# Side-chain swaps in a minibinder for a Cryptic loci regulator 2 domain protein

The target is the Cryptic loci regulator 2 N-terminal domain-containing protein from Aureobasidium.

Target sequence: MSTIKVDLSAPIYPSDGTGIVPNKPNERVEPDDEILRALSHALNRKMREAAKAGIIALRDELGTAEYDFVGNLPSGYTYVRRGRAAPDTRRDIRIYGHPSGGFFESGAKFMPHVVAMMMLYPSYCCCKLCEQMRAIDARA

Starting binder sequence: MRFVAFLHLEKKNGDEIVLAVNRLKNGRLYVNPQDADDGDIIEIESNDPDEIAEAFGVDPDDVREALRRAFQ

Computed backbone of the complex, before any changes:
């Protein structure tokens, strides 16, 4: 078993992040390490599931390689925590920076977009925000 | 489409709403809120500040001013 360390902020990874956050008073920017751990978990789980189904072919070590995202999020992406109005004490996360101006609400939902950037094919991304952008652009 | 700006506006009940504004290829604006949960999003394609204001429950003069600043 091997672990591959990836710094998504490194210059070799393309990023479409805008660097723009709405700066809402109920949201606070958080350090990246928590969301990077969530991204690593989400990707490694997805790869294990695909390997069991026999449909993954990313590395020479298919189904045995694990990823450890280190450093920072892709350039232009910002991790925030969002408070909810009383009496709801639940706290959400948001990942801003997508070119649509939208956000991802979890590492699992951001993961397909991260993979598209790692694989150098962001224009083929199947994440919800990219699909919405393509659908809207097709109607315009 | 091209992201333009977030508009920070005030609803009639005093709560803040943040709208993302995108410009479409046809020149029209696509406006969507940043507070809605999945499946609750009301989105509008309109250049008309009165339509945008009605959709999101905000003052149309505030929409006019916010858009003016965003496109300066």
């Amino acid at each position: 078993m091997s672990t591959i360390k990836v710094d998504l902020s490194a210059p070799i990874y393309p990023s479409d992040g805008t660097g723009i956050v709405p700066n809402k008073p109920n949201e606070r920017v958080e350090p990246d390490d928590e969301i990077l751990r969530a991204l690593s978990h989400a990707l490694n789980r997805k790869m294990r599931e695909a390997a069991k189904a026999g449909i993954i072919a990313l590395r020479d070590e298919l189904g045995t390689a694990e990823y450890d995202f280190v450093g920072n999020l892709p350039s232009g992406y910002t991790y925030v925590r969002r408070g909810r109005a009383a009496p709801d004490t639940r706290r959400d996360i948001r990942i801003y920076g997508h070119p649509s101006g939208g956000f991802f609400e979890s590492g699992a939902k951001f993961m397909p977009h991260v993979v598209a950037m790692m694989m150098l094919y962001p224009s083929y991304c199947c994440c919800k925000l990219c699909e919405q952008m393509r659908a809207i652009d097709a109607r315009a | 489409m091209r992201f333009v700006a977030f508009l920070h506006l005030e609803k009639k009940n005093g709560d803040e709403i943040v709208l993302a504004v995108n410009r479409l290829k046809n020149g029209r604006l696509y406006v969507n809120p940043q507070d809605a949960d999945d499946g609750d999003i009301i989105e509008i394609e309109s250049n008309d500040p009165d339509e945008i204001a009605e959709a999101f429950g905000v003052d149309p003069d505030d929409v006019r001013e916010a858009l003016r600043r965003a496109f300066q």

All structures and binding effects here are computed predictions, which only experiments could confirm.

## The binder's strands and the target loop around Pro22

Candidate 1 changes the binder's histidine 8 to tryptophan and tyrosine 30 to isoleucine. Predicted affinity is much lower than for the starting design, which remains the incumbent. His8 lies against target Pro22 and hydrogen-bonds to its backbone, while binder Tyr30 rests on target Ile136. The candidate has no reliable modelled placement. Tryptophan may be too bulky and isoleucine too short, but their effects cannot be separated.

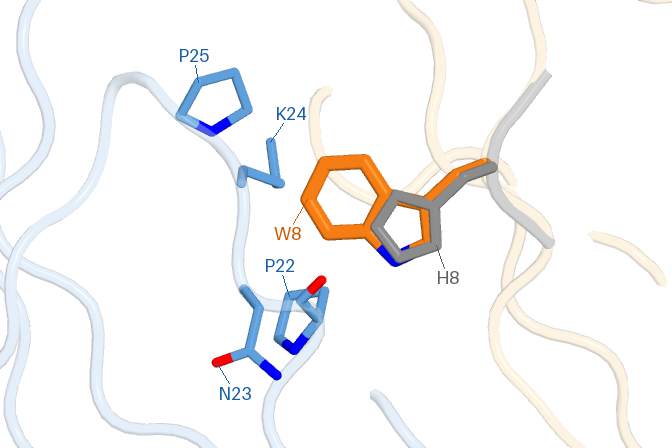
Histidine 8 to tryptophan, overlaid on the incumbent's pose near target Pro22 and Lys24, with the old side chain gray, the new one orange and target residues blue. The close-ups each come from a single predicted structure, whose polar contacts are dashed; the text follows the consensus of the predictions, so the two can differ.

Candidate 2 combines valine 18 to glutamine, aspartate 35 to glutamate and alanine 36 to tyrosine. Predicted affinity decreases, and the swaps are dropped. In the incumbent, Val18 and Asp35 both meet target Lys24, through packing and a salt bridge respectively, and Ala36 grazes target Arg94. Every replacement is larger, so crowding is plausible, though the new arrangement is too uncertain to tell.

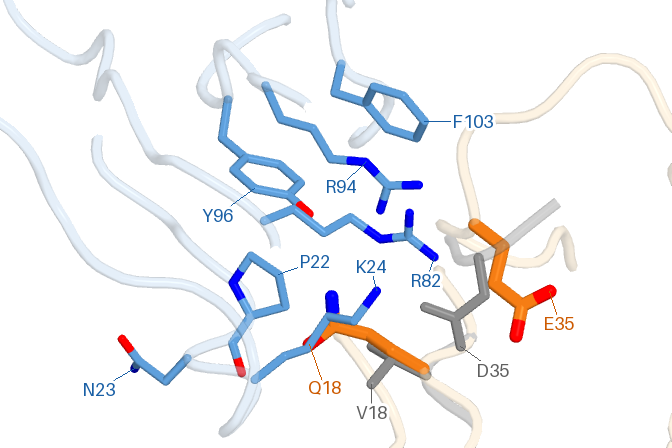
Aspartate 35 to glutamate and valine 18 to glutamine, overlaid on the incumbent's pose near target Lys24, Arg82 and Arg94.

In candidate 3, phenylalanine 6 to valine makes predicted affinity much lower, so the incumbent stays. From the binder's first strand, Phe6 reaches target Ile20, Val21, Pro22 and Gly101, spanning separate loops. With valine the binder finds no dependable position, probably because a short, branched side chain cannot cover that surface.

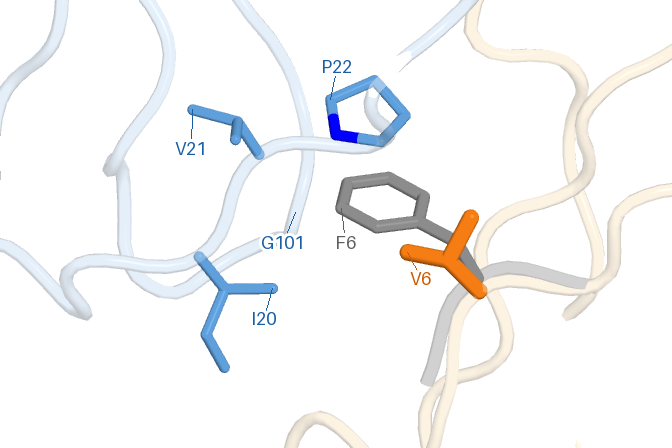
Phenylalanine 6 to valine, overlaid on the incumbent's pose beside target Ile20, Val21, Pro22 and Gly101.

## The margins of the interface

Candidate 4 swaps glutamate 45 to valine. Predicted affinity increases sharply, and this becomes the incumbent. Neither side chain keeps steady contact with the target, although binder Gln34 gains a hydrogen bond to target Lys24. Position 45 lies in the fourth strand, and valine favors strands, so it may steady the binder's fold. The contacts alone do not explain so large a gain.

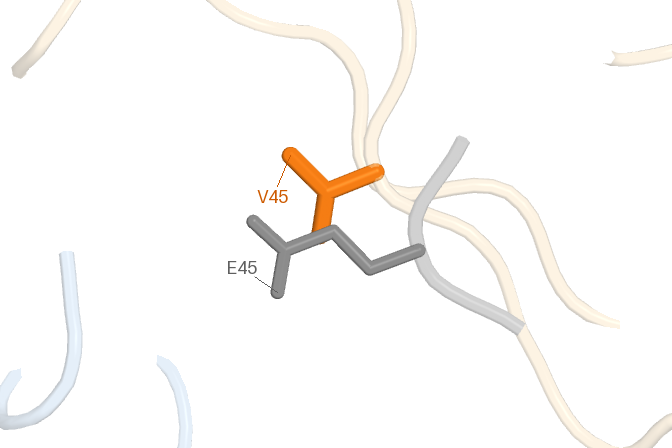
Glutamate 45 to valine, with no target residue near enough to be drawn.

With asparagine 26 to lysine, candidate 5 has a much lower predicted affinity and is set aside. Asn26, in a binder loop, only brushes target Ala140. Lysine loses that touch, and the hydrogen bond from binder Gln34 to target Lys24 also disappears. These losses seem small for the outcome; asparagine may help shape the loop in a way lysine cannot.

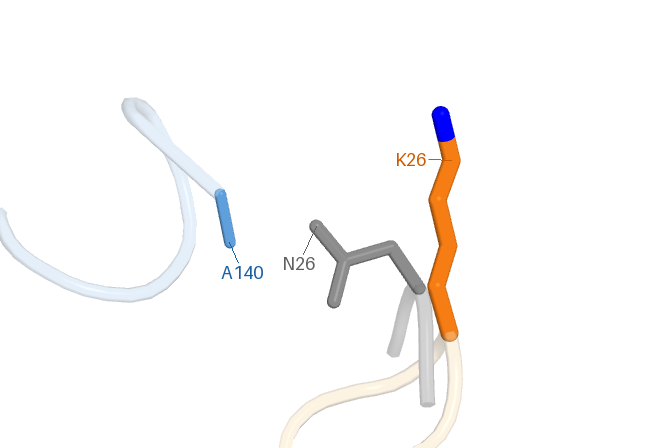
Asparagine 26 to lysine, beside target Ala140.

## Around target Gly101 and Tyr96

Candidate 6 tries phenylalanine 6 to methionine. Predicted affinity decreases steeply, and Phe6 is retained. Methionine still reaches target Ile20, Pro22 and Gly101 but misses Val21, and binder Phe3 loses its contact with target Ser100. A new hydrogen bond from binder Gln34 to the target Gly101 backbone does not make up for this. Together with valine, the result suggests that the site needs a broad, flat ring as well as hydrophobicity.

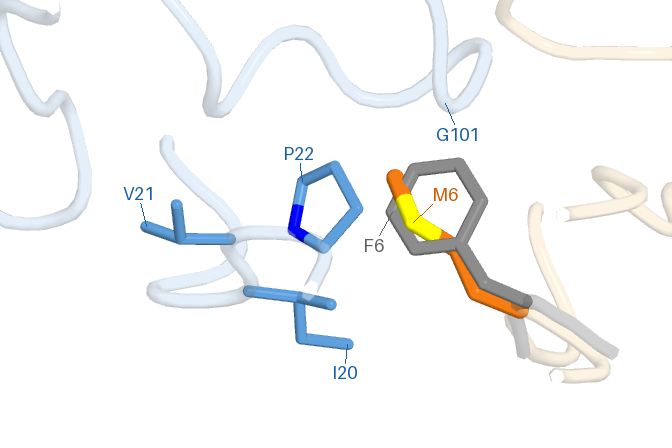
Phenylalanine 6 to methionine, among target Ile20, Val21, Pro22 and Gly101.

Candidate 7 brings together phenylalanine 6 to tyrosine, alanine 20 to arginine and isoleucine 41 to lysine. Predicted affinity is higher, and all three enter the incumbent. Tyr6 preserves the ring's packing and adds a hydrogen bond to the target Gly101 backbone, presumably through its hydroxyl. Binder Arg20 extends to target Gly101 and Gly102, where alanine had no lasting contact. Position 41 has none before or after. Glycines leave the backbone accessible, which may suit both new contacts, but no single swap can take the credit.

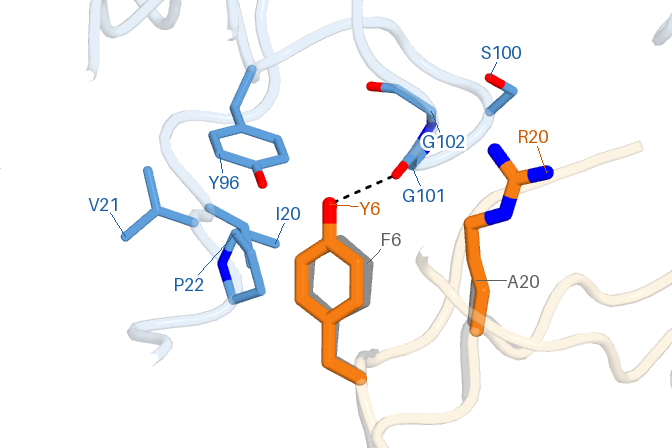
Phenylalanine 6 to tyrosine and alanine 20 to arginine, near target Ile20, Pro22, Gly101 and Gly102.

For candidate 8, the swaps are phenylalanine 3 to leucine and tyrosine 30 to histidine. Predicted affinity is far lower, and neither is kept. Phe3 sits against target Ile20, Ser100 and Gly101, with its backbone hydrogen-bonded to that of target Pro99, while Tyr30 covers target Ile136. The candidate cannot be placed with confidence. Both replacements offer less nonpolar surface, and either could be responsible.

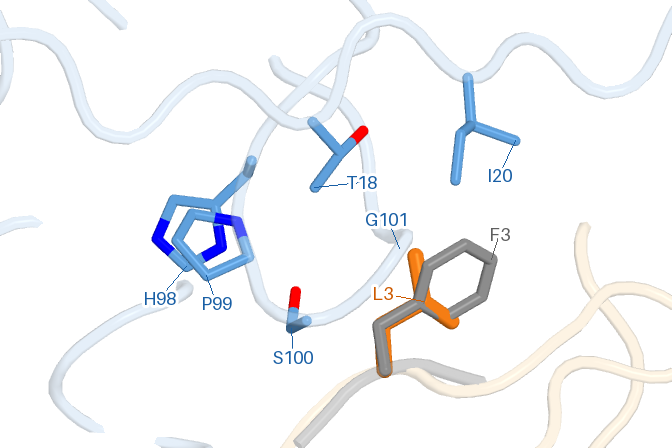
Phenylalanine 3 to leucine, overlaid on the incumbent's pose near target Ile20, Pro99, Ser100 and Gly101.

Candidate 9 changes glutamine 34 to asparagine and aspartate 37 to serine. Predicted affinity increases, making this the new incumbent. The shorter Asn34 keeps the hydrogen bond to target Tyr96 but lets go of target Pro22 and Lys24. Ser37 gives up a salt bridge to target Arg82, while binder Arg20 gains a hydrogen bond to the target Gly101 backbone. The edited residues themselves lose contacts, so the gain may come from the binder seating better overall.

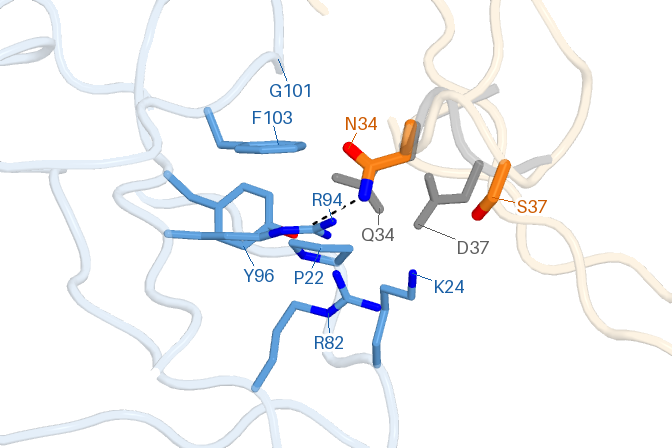
Glutamine 34 to asparagine and aspartate 37 to serine, near target Lys24, Arg82, Tyr96 and Gly101.

## The target's C-terminal helix and nearby loops

Candidate 10 carries phenylalanine 3 to serine, aspartate 35 to glutamine and glutamate 43 to tyrosine. Predicted affinity decreases greatly, leaving the incumbent in place. There, Asp35 forms salt bridges with target Lys24 and Arg94, and Glu43 with target Arg139. The swaps remove these negative charges along with the Phe3 ring, and no clear binding arrangement emerges. The loss cannot be assigned to one site.

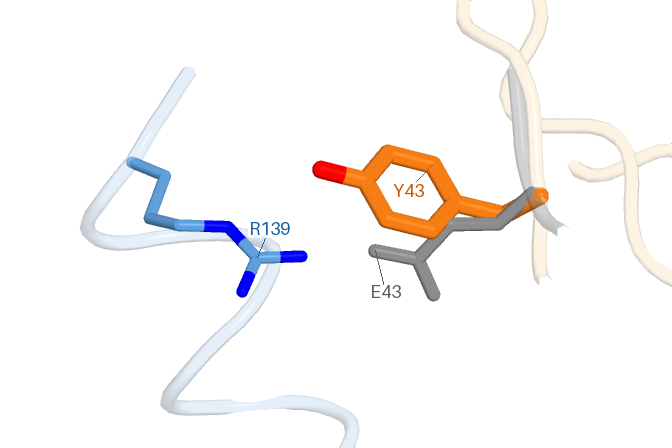
Glutamate 43 to tyrosine, overlaid on the incumbent's pose beside target Arg139.

Phenylalanine 3 to tryptophan and leucine 24 to isoleucine make up candidate 11. Its predicted affinity is much lower, and it is discarded. Phe3 fits against target Ile20, Ser100 and Gly101, and binder Leu24 against target Ala140. Both swaps stay hydrophobic, yet the modelled placement becomes unreliable. Shape may matter at either site, since tryptophan is wider and isoleucine branches closer to the backbone.

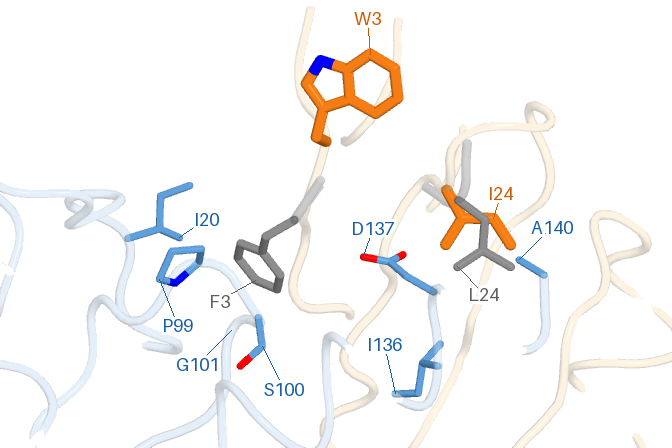
Phenylalanine 3 to tryptophan and leucine 24 to isoleucine, overlaid on the incumbent's pose near target Ile20, Ser100, Gly101 and Ala140.

Candidate 12 swaps methionine 1 to leucine and tyrosine 30 to leucine. Again predicted affinity is far lower, and the incumbent holds. Met1 lies along target Ser100, Met133, Ile136 and Asp137, with a backbone hydrogen bond to Asp137. Tyr30 joins it on Ile136. The candidate's position is uncertain, but leucines may lack the reach to cover this face of the helix.

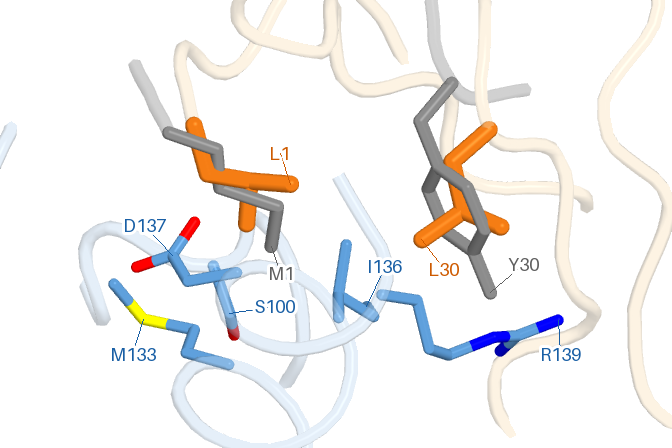
Methionine 1 to leucine and tyrosine 30 to leucine, near target Ser100, Met133, Ile136 and Asp137.

In candidate 13, leucine 24 to tryptophan accompanies aspartate 35 to glutamine. Predicted affinity decreases markedly, so both are rejected. A large ring replaces the leucine beside target Ala140, and a neutral amide replaces the charge that pairs with target Lys24 and Arg94. With no trustworthy model of the complex, crowding and lost attraction are both possible causes.

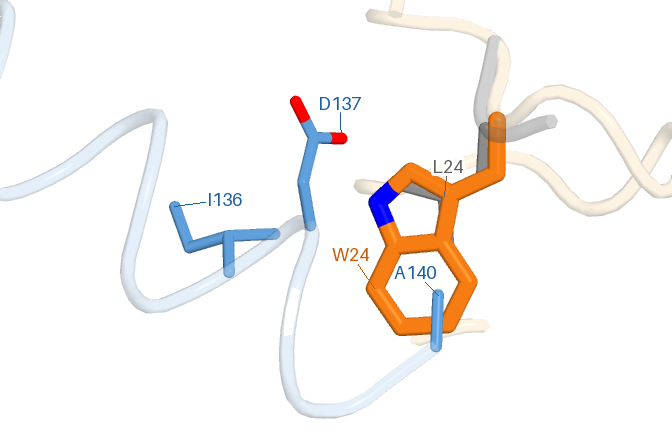
Leucine 24 to tryptophan, overlaid on the incumbent's pose near target Ile136, Asp137 and Ala140.

Candidate 14 makes a single swap, glutamate 43 to glutamine. Predicted affinity is much lower, and Glu43 stays. Glutamine is nearly the same size but cannot form the salt bridge to target Arg139, and the binder no longer settles into a convincing position. Because so little else changes, this points fairly directly to the value of the negative charge.

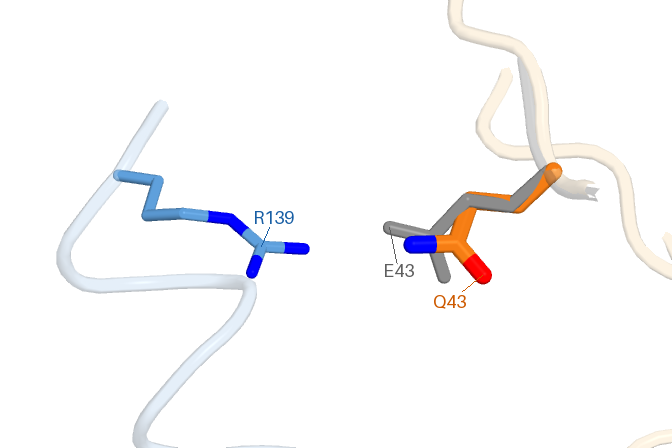
Glutamate 43 to glutamine, overlaid on the incumbent's pose beside target Arg139.

Candidate 15 joins leucine 24 to tyrosine, tyrosine 30 to glutamine and aspartate 38 to asparagine. A large decrease in predicted affinity follows, and none is carried forward. Asp38 has no persistent target contact in the incumbent, whereas Leu24 and Tyr30 rest on target Ala140 and Ile136. The new contacts cannot be read reliably, but added bulk and polarity against this nonpolar patch are the likelier causes.

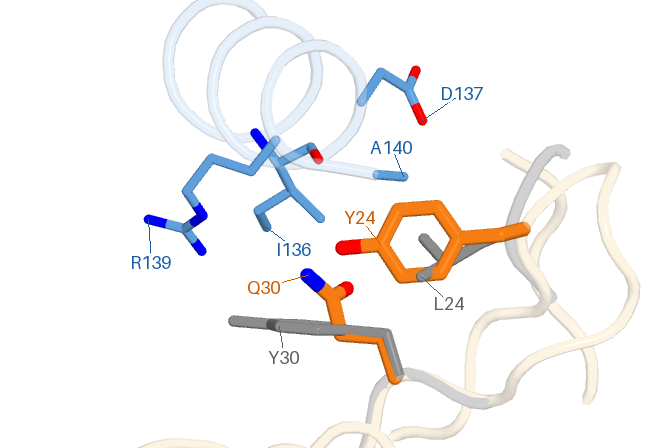
Leucine 24 to tyrosine and tyrosine 30 to glutamine, overlaid on the incumbent's pose near target Ile136, Arg139 and Ala140.

Candidate 16 changes methionine 1 to lysine, tyrosine 6 to methionine and glutamate 43 to tyrosine. Predicted affinity is far below the incumbent's, and the swaps are abandoned. A charge replaces the methionine beside target Met133 and Ile136, the ring that bonds to target Gly101 goes, and target Arg139 loses its acidic partner. No firm placement results. Methionine at position 6 and loss of charge at 43 have each lowered predicted affinity alone, so Lys1 cannot be judged separately.

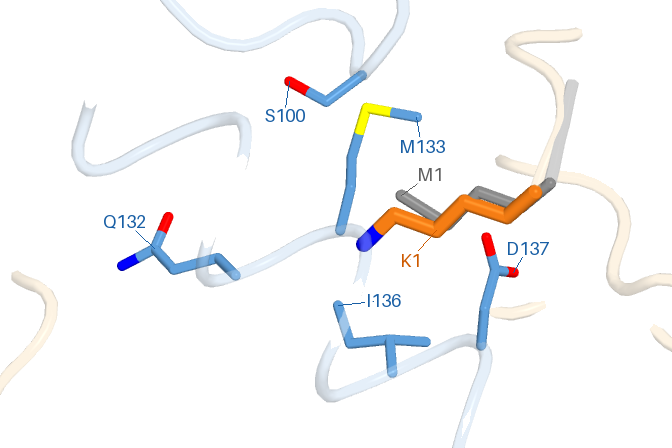
Methionine 1 to lysine, overlaid on the incumbent's pose near target Ser100, Met133, Ile136 and Asp137.

## The target's Ser100–Gly101 backbone and its surroundings

Candidate 17 combines tyrosine 6 to phenylalanine, glutamate 16 to histidine and asparagine 34 to aspartate. Predicted affinity decreases, and the incumbent is unchanged. Phe6 keeps the packing but loses the hydrogen bond to target Gly101, and His16 loses a faint contact with target Pro25. Asp34 retains the bond to target Tyr96 and adds salt bridges to target Lys24 and Arg94, while binder Asp35 gains one to target Arg82. The extra charge pairs bring no net benefit, perhaps because the tyrosine hydroxyl matters more or because adjacent acids repel each other.

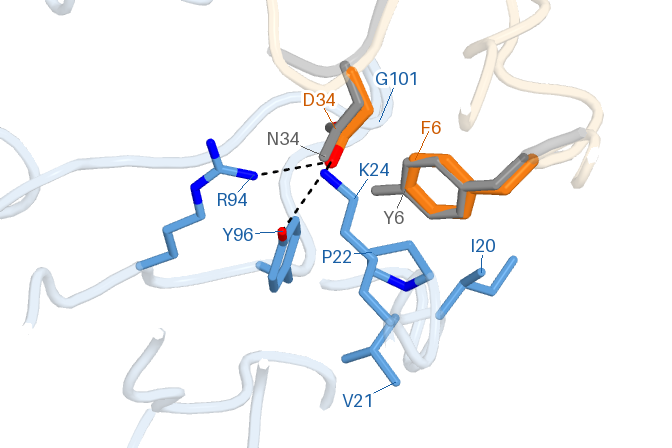
Tyrosine 6 to phenylalanine and asparagine 34 to aspartate, near target Lys24, Arg94, Tyr96 and Gly101.

With asparagine 22 to phenylalanine, candidate 18 shows a much lower predicted affinity and is not adopted. Binder Asn22, on the second strand, hydrogen-bonds to the backbone of target Ser100. A phenyl ring cannot make that bond and needs more room, either of which could explain why the complex becomes poorly defined.

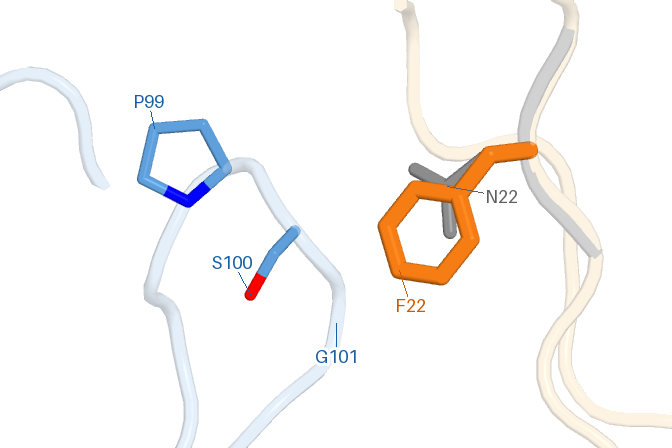
Asparagine 22 to phenylalanine, overlaid on the incumbent's pose near target Pro99, Ser100 and Gly101.

Candidate 19 swaps phenylalanine 3 to glutamine. Predicted affinity decreases sharply, so Phe3 remains. Its ring covers target Ile20, Ser100 and Gly101, and a flexible polar side chain leaves the binder without a credible position. This isolates position 3 and, alongside the candidates containing leucine, serine or tryptophan there, suggests a preference for the phenyl ring's size and shape.

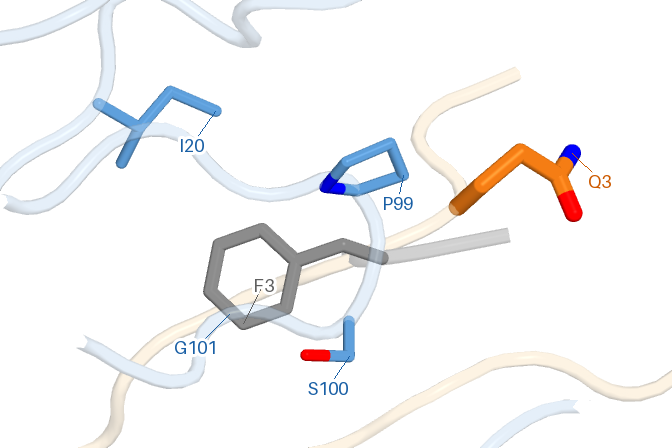
Phenylalanine 3 to glutamine, overlaid on the incumbent's pose near target Ile20, Pro99, Ser100 and Gly101.

## What the target wants from a binder

The best design is candidate 9, with a confidently modelled interface and a predicted affinity much higher than the start's. It carries Tyr6, Arg20, Asn34, Ser37, Lys41 and Val45.

Final binder sequence: MRFVAYLHLEKKNGDEIVLRVNRLKNGRLYVNPNDASDGDKIEIVSNDPDEIAEAFGVDPDDVREALRRAFQ

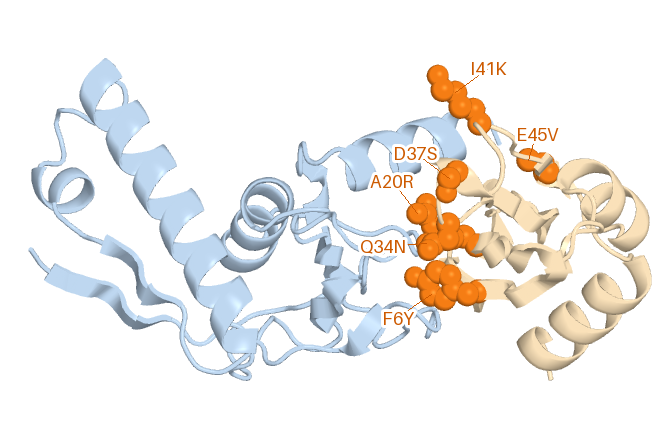
The whole final complex, with the target pale blue, the binder pale orange and side chains that differ from the start as orange spheres.

The predictions favor aromatic rings at binder positions 3 and 6, lying across target Ile20 and Gly101: phenylalanine at 3, and at 6 a tyrosine that can also bond to the backbone. Around them they favor hydrogen-bonding side chains, with binder His8, Arg20 and Asn22 meeting the backbones of target Pro22, Gly101 and Ser100, respectively, and binder Asn34 meeting target Tyr96.

At the target's C-terminal end, the favored design keeps binder Met1, Leu24 and Tyr30 against target Met133, Ile136 and Ala140, although these binder positions were only changed in combinations. Acids sit at binder position 43, facing target Arg139, and at 35, facing target Lys24 and Arg94, with the clearer evidence for 43. Away from the contact surface, valine is strongly favored over glutamate at binder position 45.

The predictions argue against removing either ring at binder positions 3 and 6, putting a bulky hydrophobe at 22 or lysine at 26, and neutralizing Glu43. Extra salt bridges from the binder loop around position 34 do not guarantee higher predicted affinity.